Q: What is the target, and where does the binder sit?

A: It is a DUF2787 domain-containing protein from Aeromonas, possibly just one domain. The binder, a nanobody, lies against a helical face and the neighboring strands and loops. Every structure and outcome here comes from a prediction model, with nothing measured in a lab.

Q: Here is the target: MNAYTQLTFNFRNPGYSAEQGGVHPVEIRLIRGLDGWLFDYVTDFSYQGQGQDAELCKELDFNFLDGEHIMLGWGPLRLAEARELFDIWQSNFIAYCRLECFSITVAGD

And the starting nanobody: DVQLQESGGGLVQAGGSLRLSCAASGSGGIILSMGWWRQAPGKEREFVARILSTGTTNLADSVKGRFTISIDSAENTLALQMNRLKPEDTAVYYCFAYAGGDYWGQGTQVTVSS

Structure prediction before any mutation:
């Protein structure tokens, strides 16, 4: 088996839809550093629009390597605000993982 | 689950004001943002206003300067102050919360008469 230099984790709840809402899809990317794995980004997605025109868009996008953290509707966040939002986001994400709300897939390259 | 209950809708004369409230309850996640969306008859649901748990707000261009969104953290309630109301503001107003998932209220009718 070849060693991976990047890992992408996708978290999906099949019940999430633009009309009913539900638990947001999440993508987490890790990259191989000198002394272990580093976070590249953590991204939460939400549907924008309605019906057949709904699109899945980035809602919260935490970029750990370049330090630019973005929320839909606000753009780049101040660092202190991004830290506060990430703490809340992480608490909720962990809770949903413990409730087994996600189907998880992993891709390497 | 987060449960949302709207109140404060009603009939008002153009140029008047209304204050909508939304109470959040339940054992769901920690609320990261709340907001208001509206739907007029025959139209798609549209964004009105959002507020982050940090206090930062975002309002649709059509309501900027007329509407104000706020959270009473002690009461866990969301408010929408609507001033200088126009007939085109007539719609069902829905409370929305994001807490790792999406939660919607049942809606409250706002009718602005000319």

How do they meet?

A: Numbering each chain sequentially, not by an antibody scheme, CDR1 rests on the target's L85, I88 and W89. CDR2 covers the target's W74 and reaches E59 and E81, while CDR3 runs between the target's H24 and Y96.

Q: The first round makes G100→N and G101→A in CDR3. G100 has a backbone hydrogen bond with the target's H24, and G101 only grazes that loop. What happens?

A: The design comes out ahead in the prediction and becomes the current lead. N100 keeps the backbone bond, nestles against the target's W89, N92 and Y96, and hydrogen-bonds to N92 and the W89 backbone. A101 meets the target's V23. Both probably fill space the glycines left empty, so neither gets sole credit.

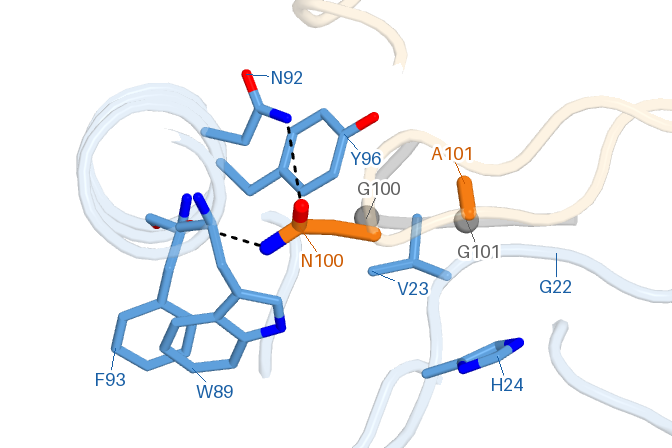
G100→N and G101→A near the target's V23, H24, W89 and N92, with old side chains gray, new ones orange and target residues blue. These views use one predicted model apiece and draw its polar contacts as dashes; some don't hold up in repeat predictions, and the text doesn't count them.

Q: What about N100→H, replacing that amide and its bonds to the target's W89 and N92?

A: It ranks far lower. Histidine touches more of the target's aromatics, including F93 and F102, but loses both bonds. A rigid ring may fit this pocket poorly.

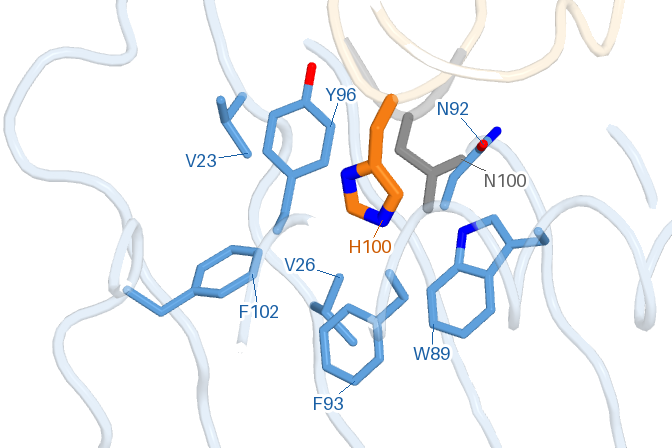
N100→H among the target's W89, N92, F93 and Y96.

Q: Next come N58→H in CDR2, with Y98→F and D102→N in CDR3. On the target, N58 bonds to the W74 backbone, Y98 to D44 and W89, and D102 to G22 and H24.

A: This design is much less likely to bind, by the model. N102 preserves its contacts, but H58 loses its hydrogen bond and F98 loses both of its own. The missing tyrosine hydroxyl is a plausible cause, though it is not tested alone.

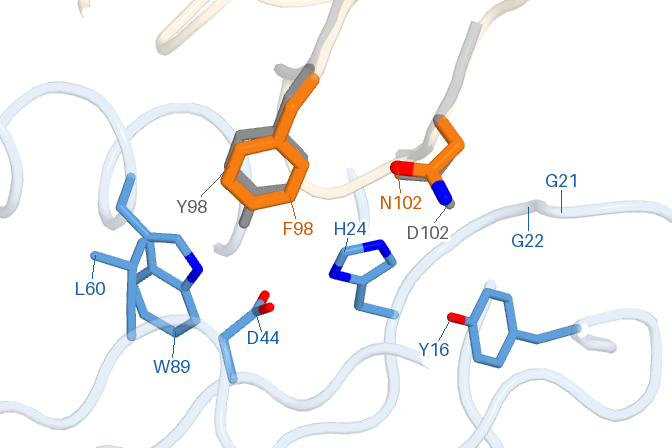
Y98→F and D102→N near the target's G22, H24, D44 and W89.

Q: And N100→Y, again replacing the asparagine held against the target's W89, N92 and Y96?

A: The prediction puts it far behind. Tyrosine touches only the target's N92 and Y96, and even the backbone bond to H24 disappears. It is probably too bulky and displaces the loop.

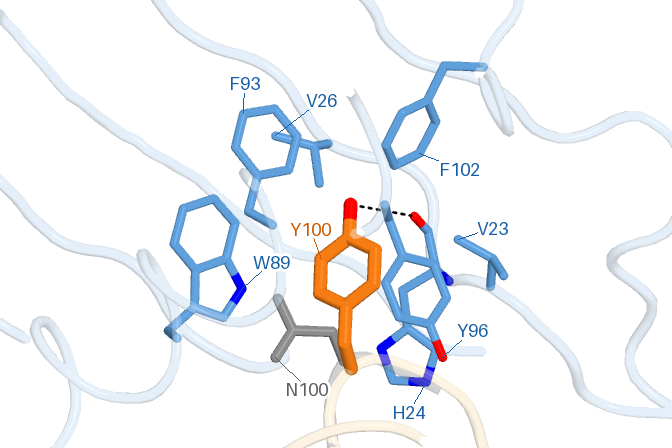
N100→Y beside the target's H24, W89 and Y96.

Q: Now S33→W in CDR1 and T54→R in CDR2. S33 touches the target's W74, while T54 bonds to its E81 and lies against E84 and L85.

A: The pair ranks lower. W33 reaches the target's E59, L60 and M71. R54 forms a salt bridge with the target's E84 but gives up E81 and L85, perhaps a poor trade for threonine's close fit. Either mutation could be responsible.

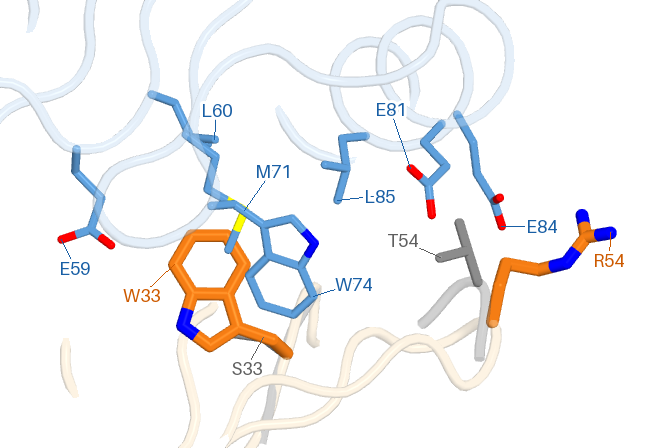
S33→W and T54→R near the target's E59, M71, E81 and E84.

Q: How do G29→R and S33→R fare in CDR1? G29 only brushes the target's N92 and Y96, and S33 sits on its W74.

A: They come out about level with the current lead. R29 lies on the target's N92 and bonds to Y96, while R33 pairs with E59 and touches M71 and W74. These added contacts do not explain the flat result.

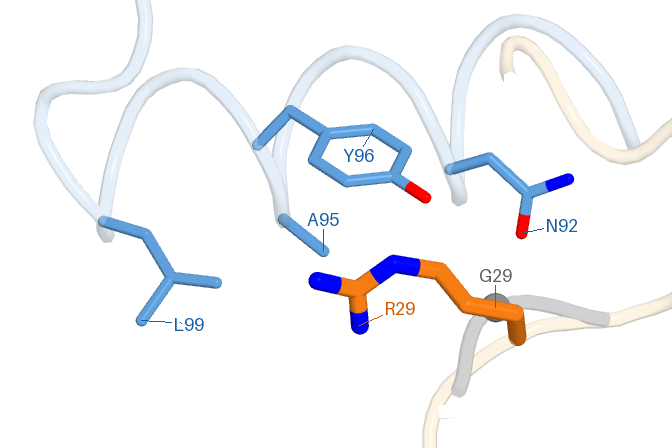
G29→R beside the target's N92, A95 and Y96.

Q: What does S33→R do alone, replacing the serine on the target's W74?

A: Again the ranking hardly moves, so neither arginine is adopted. The salt bridge to the target's E59 returns, but may only repay the cost of pulling the charges from water.

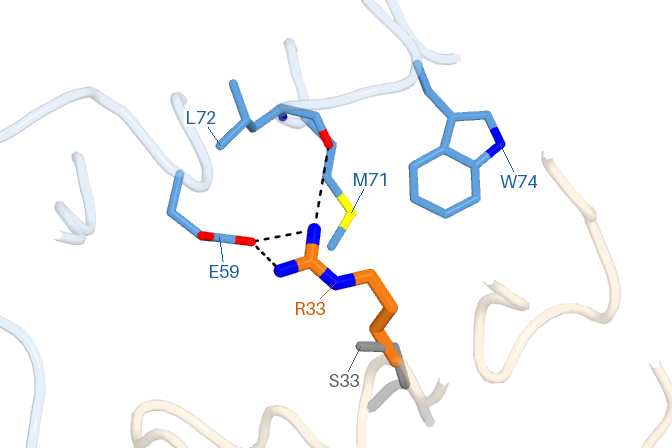
S33→R near the target's E59, M71 and W74.

Q: CDR1's L32 sits among the target's W74, L85, I88 and W89. What about L32→M?

A: It is about as likely to bind, by the model, and leucine stays. Methionine touches the same residues, suggesting that this greasy patch accepts another similar hydrophobic side chain.

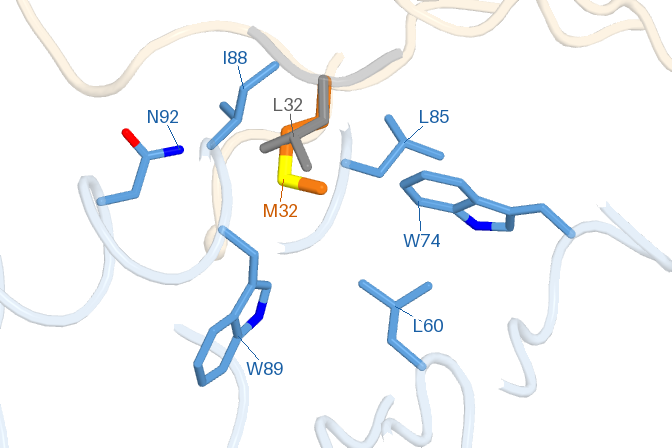
L32→M among the target's W74, L85, I88 and W89.

Q: In CDR2, T56 hydrogen-bonds to the target's E81. What follows from T56→S?

A: It ranks higher and becomes the current lead. Serine keeps the bond and settles against the target's W74. The binder's R50 regains a starting salt bridge to the target's E59, and its L52 again touches M71. Dropping a methyl may let CDR2 seat better, although those contacts also appear in lower-ranked designs.

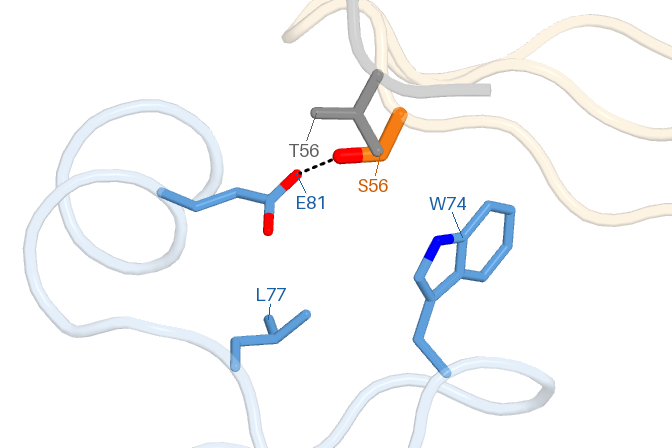
T56→S near the target's W74 and E81.

Q: Next are R50→N and S53→T in CDR2, plus A99→L in CDR3. On the target, R50 pairs with E59 and lies on W74, S53 skims the helix around L85, and A99's backbone bonds to Y96.

A: Together they fall far behind in the prediction. T53 and L99 keep roughly the old contacts, but N50 loses the salt bridge and scarcely reaches the target's W74. Losing arginine's length and charge is the likeliest reason, though it is not isolated.

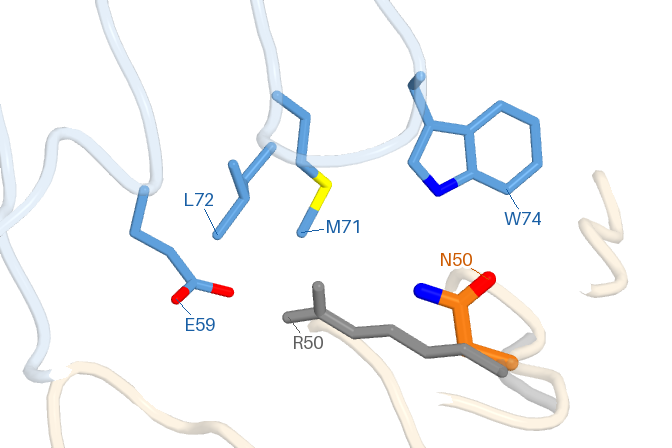
R50→N near the target's E59 and W74.

Q: What about N58→F with CDR3's Y103→W? N58 now bonds to the target's G73 backbone and touches W74, and Y103 bonds to the target's Y96.

A: The design is less likely to bind, by the model. Both bonds go, F58 shifts toward the target's G75 and L77, and the binder's R50 loses its salt bridge. The larger rings may unsettle the fit, separately or together.

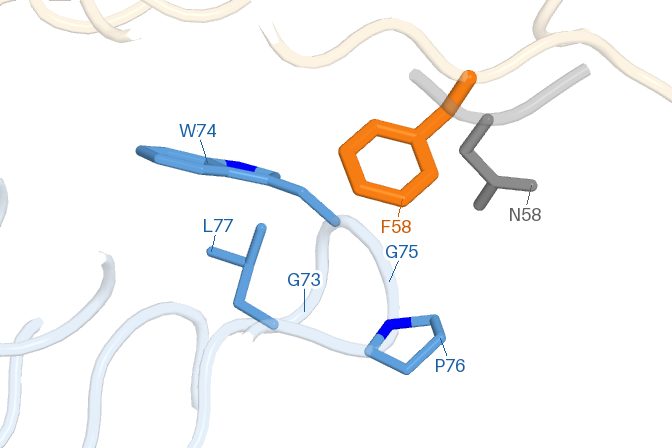
N58→F beside the target's G73, W74, G75 and L77.

Q: Then come I30→T in CDR1, N100→S and A101→G. On the target, I30 touches I88 and bonds through its backbone to N92, N100 holds W89, N92 and Y96, and A101 touches V23.

A: This ranks much lower. T30 keeps its contacts, but S100 loses the target's W89 and N92, and G101 makes only glancing contact. Shrinking both CDR3 residues probably reopens the space filled in the first round.

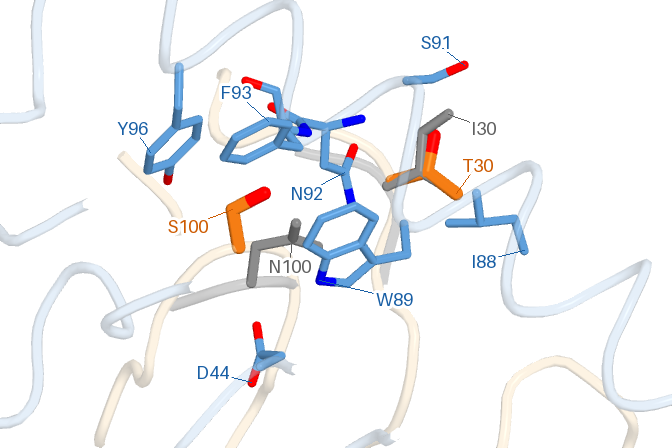
N100→S and I30→T near the target's I88, W89, N92 and Y96.

Q: CDR2's L52 rests on the target's M71 and W74. How does L52→F do?

A: It comes out far behind in the prediction. Phenylalanine swaps the target's M71 for L85, and the binder's R50, S56 and N58 each lose a contact. The ring seems to disturb the whole arrangement around the target's W74.

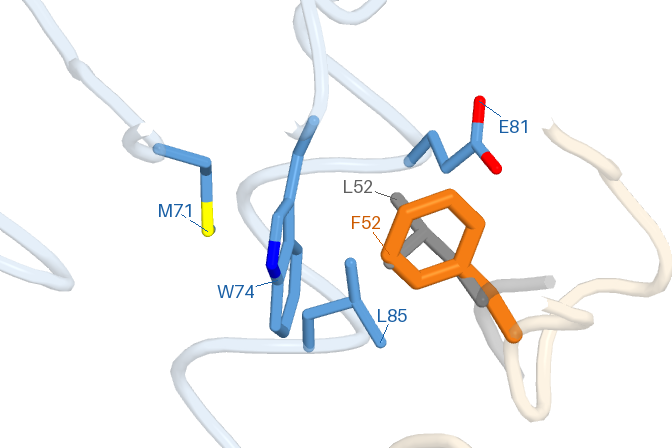
L52→F among the target's M71, W74 and L85.

Q: Now G29→F and M34→I in CDR1, with N58→L. G29 grazes the target's N92, M34 has no consistent contact, and N58 bonds to the target's G73 and touches W74.

A: The combination is more likely to bind, by the model, and becomes the current lead. F29 lies across the target's N92, A95 and Y96. L58 touches the target's G73 and W74 without the hydrogen bond, and I34 stays off the interface. Extra buried hydrophobic surface may explain the gain, but the credit cannot be divided.

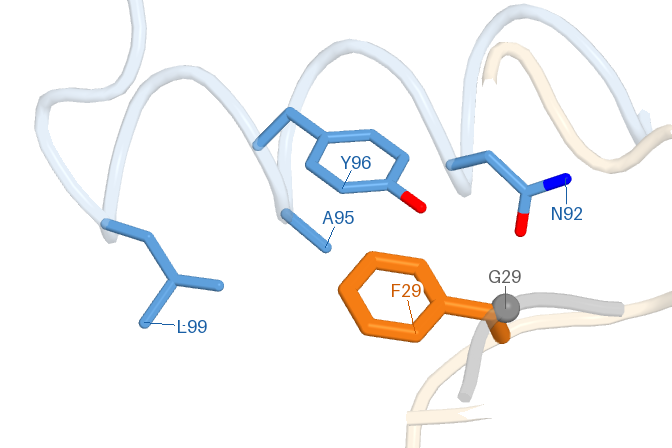
G29→F beside the target's N92, A95 and Y96.

Q: What about I30→K and L32→I? I30 touches the target's I88 and bonds to N92, while L32 sits on its L85, I88 and W89.

A: The ranking is essentially unchanged, so the current lead stays. K30 leaves the target's I88 but keeps the backbone bond, and I32 trades L85 for L60. Position 30 may contribute mainly through its backbone.

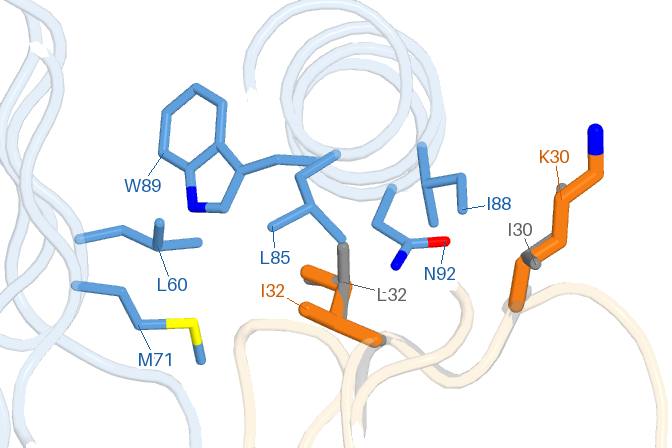
I30→K and L32→I near the target's L60, L85, I88 and N92.

Q: And I30→T with N100→L? I30 has those same contacts, and N100 still bonds to the target's H24, W89 and N92.

A: They finish about even in the prediction and are not kept. T30 preserves its contacts. L100 loses the bonds to the target's W89 and N92 but holds H24 and touches V26, D44, W89, F93 and Y96. Leucine is close to asparagine in shape, so hydrophobic packing may compensate.

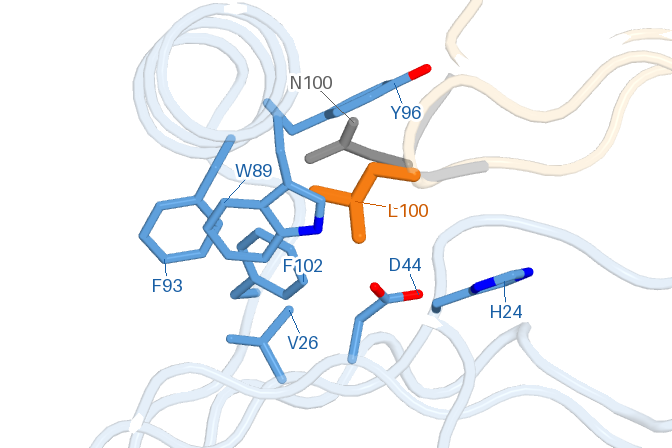
N100→L among the target's H24, V26, W89, F93 and Y96.

Q: Which design is best overall?

A: The one carrying G29→F, M34→I, T56→S, N58→L, G100→N and G101→A. It ranks far higher than the start, with a confidently predicted interface.

Its sequence is: DVQLQESGGGLVQAGGSLRLSCAASGSGFIILSIGWWRQAPGKEREFVARILSTGSTLLADSVKGRFTISIDSAENTLALQMNRLKPEDTAVYYCFAYANADYWGQGTQVTVSS

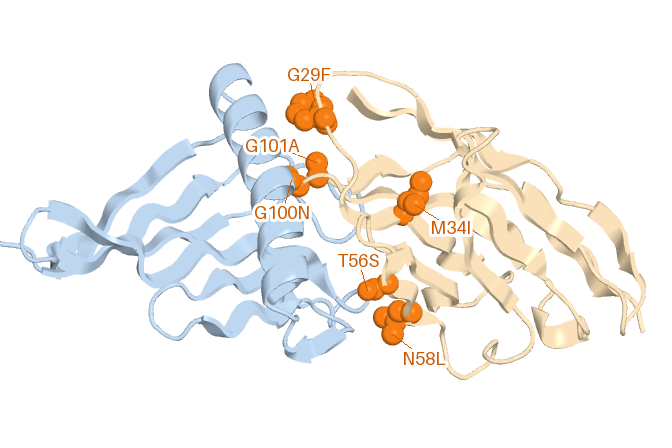
The final complex, with the target pale blue, the binder pale orange and side chains that differ from the start as orange spheres.

Q: So what does this target want from a binder?

A: In CDR3, the predictions favor a medium-sized residue at 100, asparagine or leucine, in the pocket by the target's W89 and Y96, with its backbone bonded to H24. The best design also keeps A101 on the target's V23, and tyrosines bonding from 98 to D44 and from 103 to Y96.

In CDR2, they favor L52 and a small hydroxyl at 56 around the target's W74 and E81. With less certainty, since these change only in combinations, they favor R50 for the target's E59, T54 for E81 and L58 beside W74.

In CDR1, position 32 takes leucine, methionine or isoleucine against the target's I88 and W89, position 30 is tolerant, and phenylalanine at 29 suits the helix by Y96 as part of a combination.

The predictions argue against rings at binder positions 52 and 100, against shrinking 100 and 101 together, and against assuming that an extra salt bridge will help.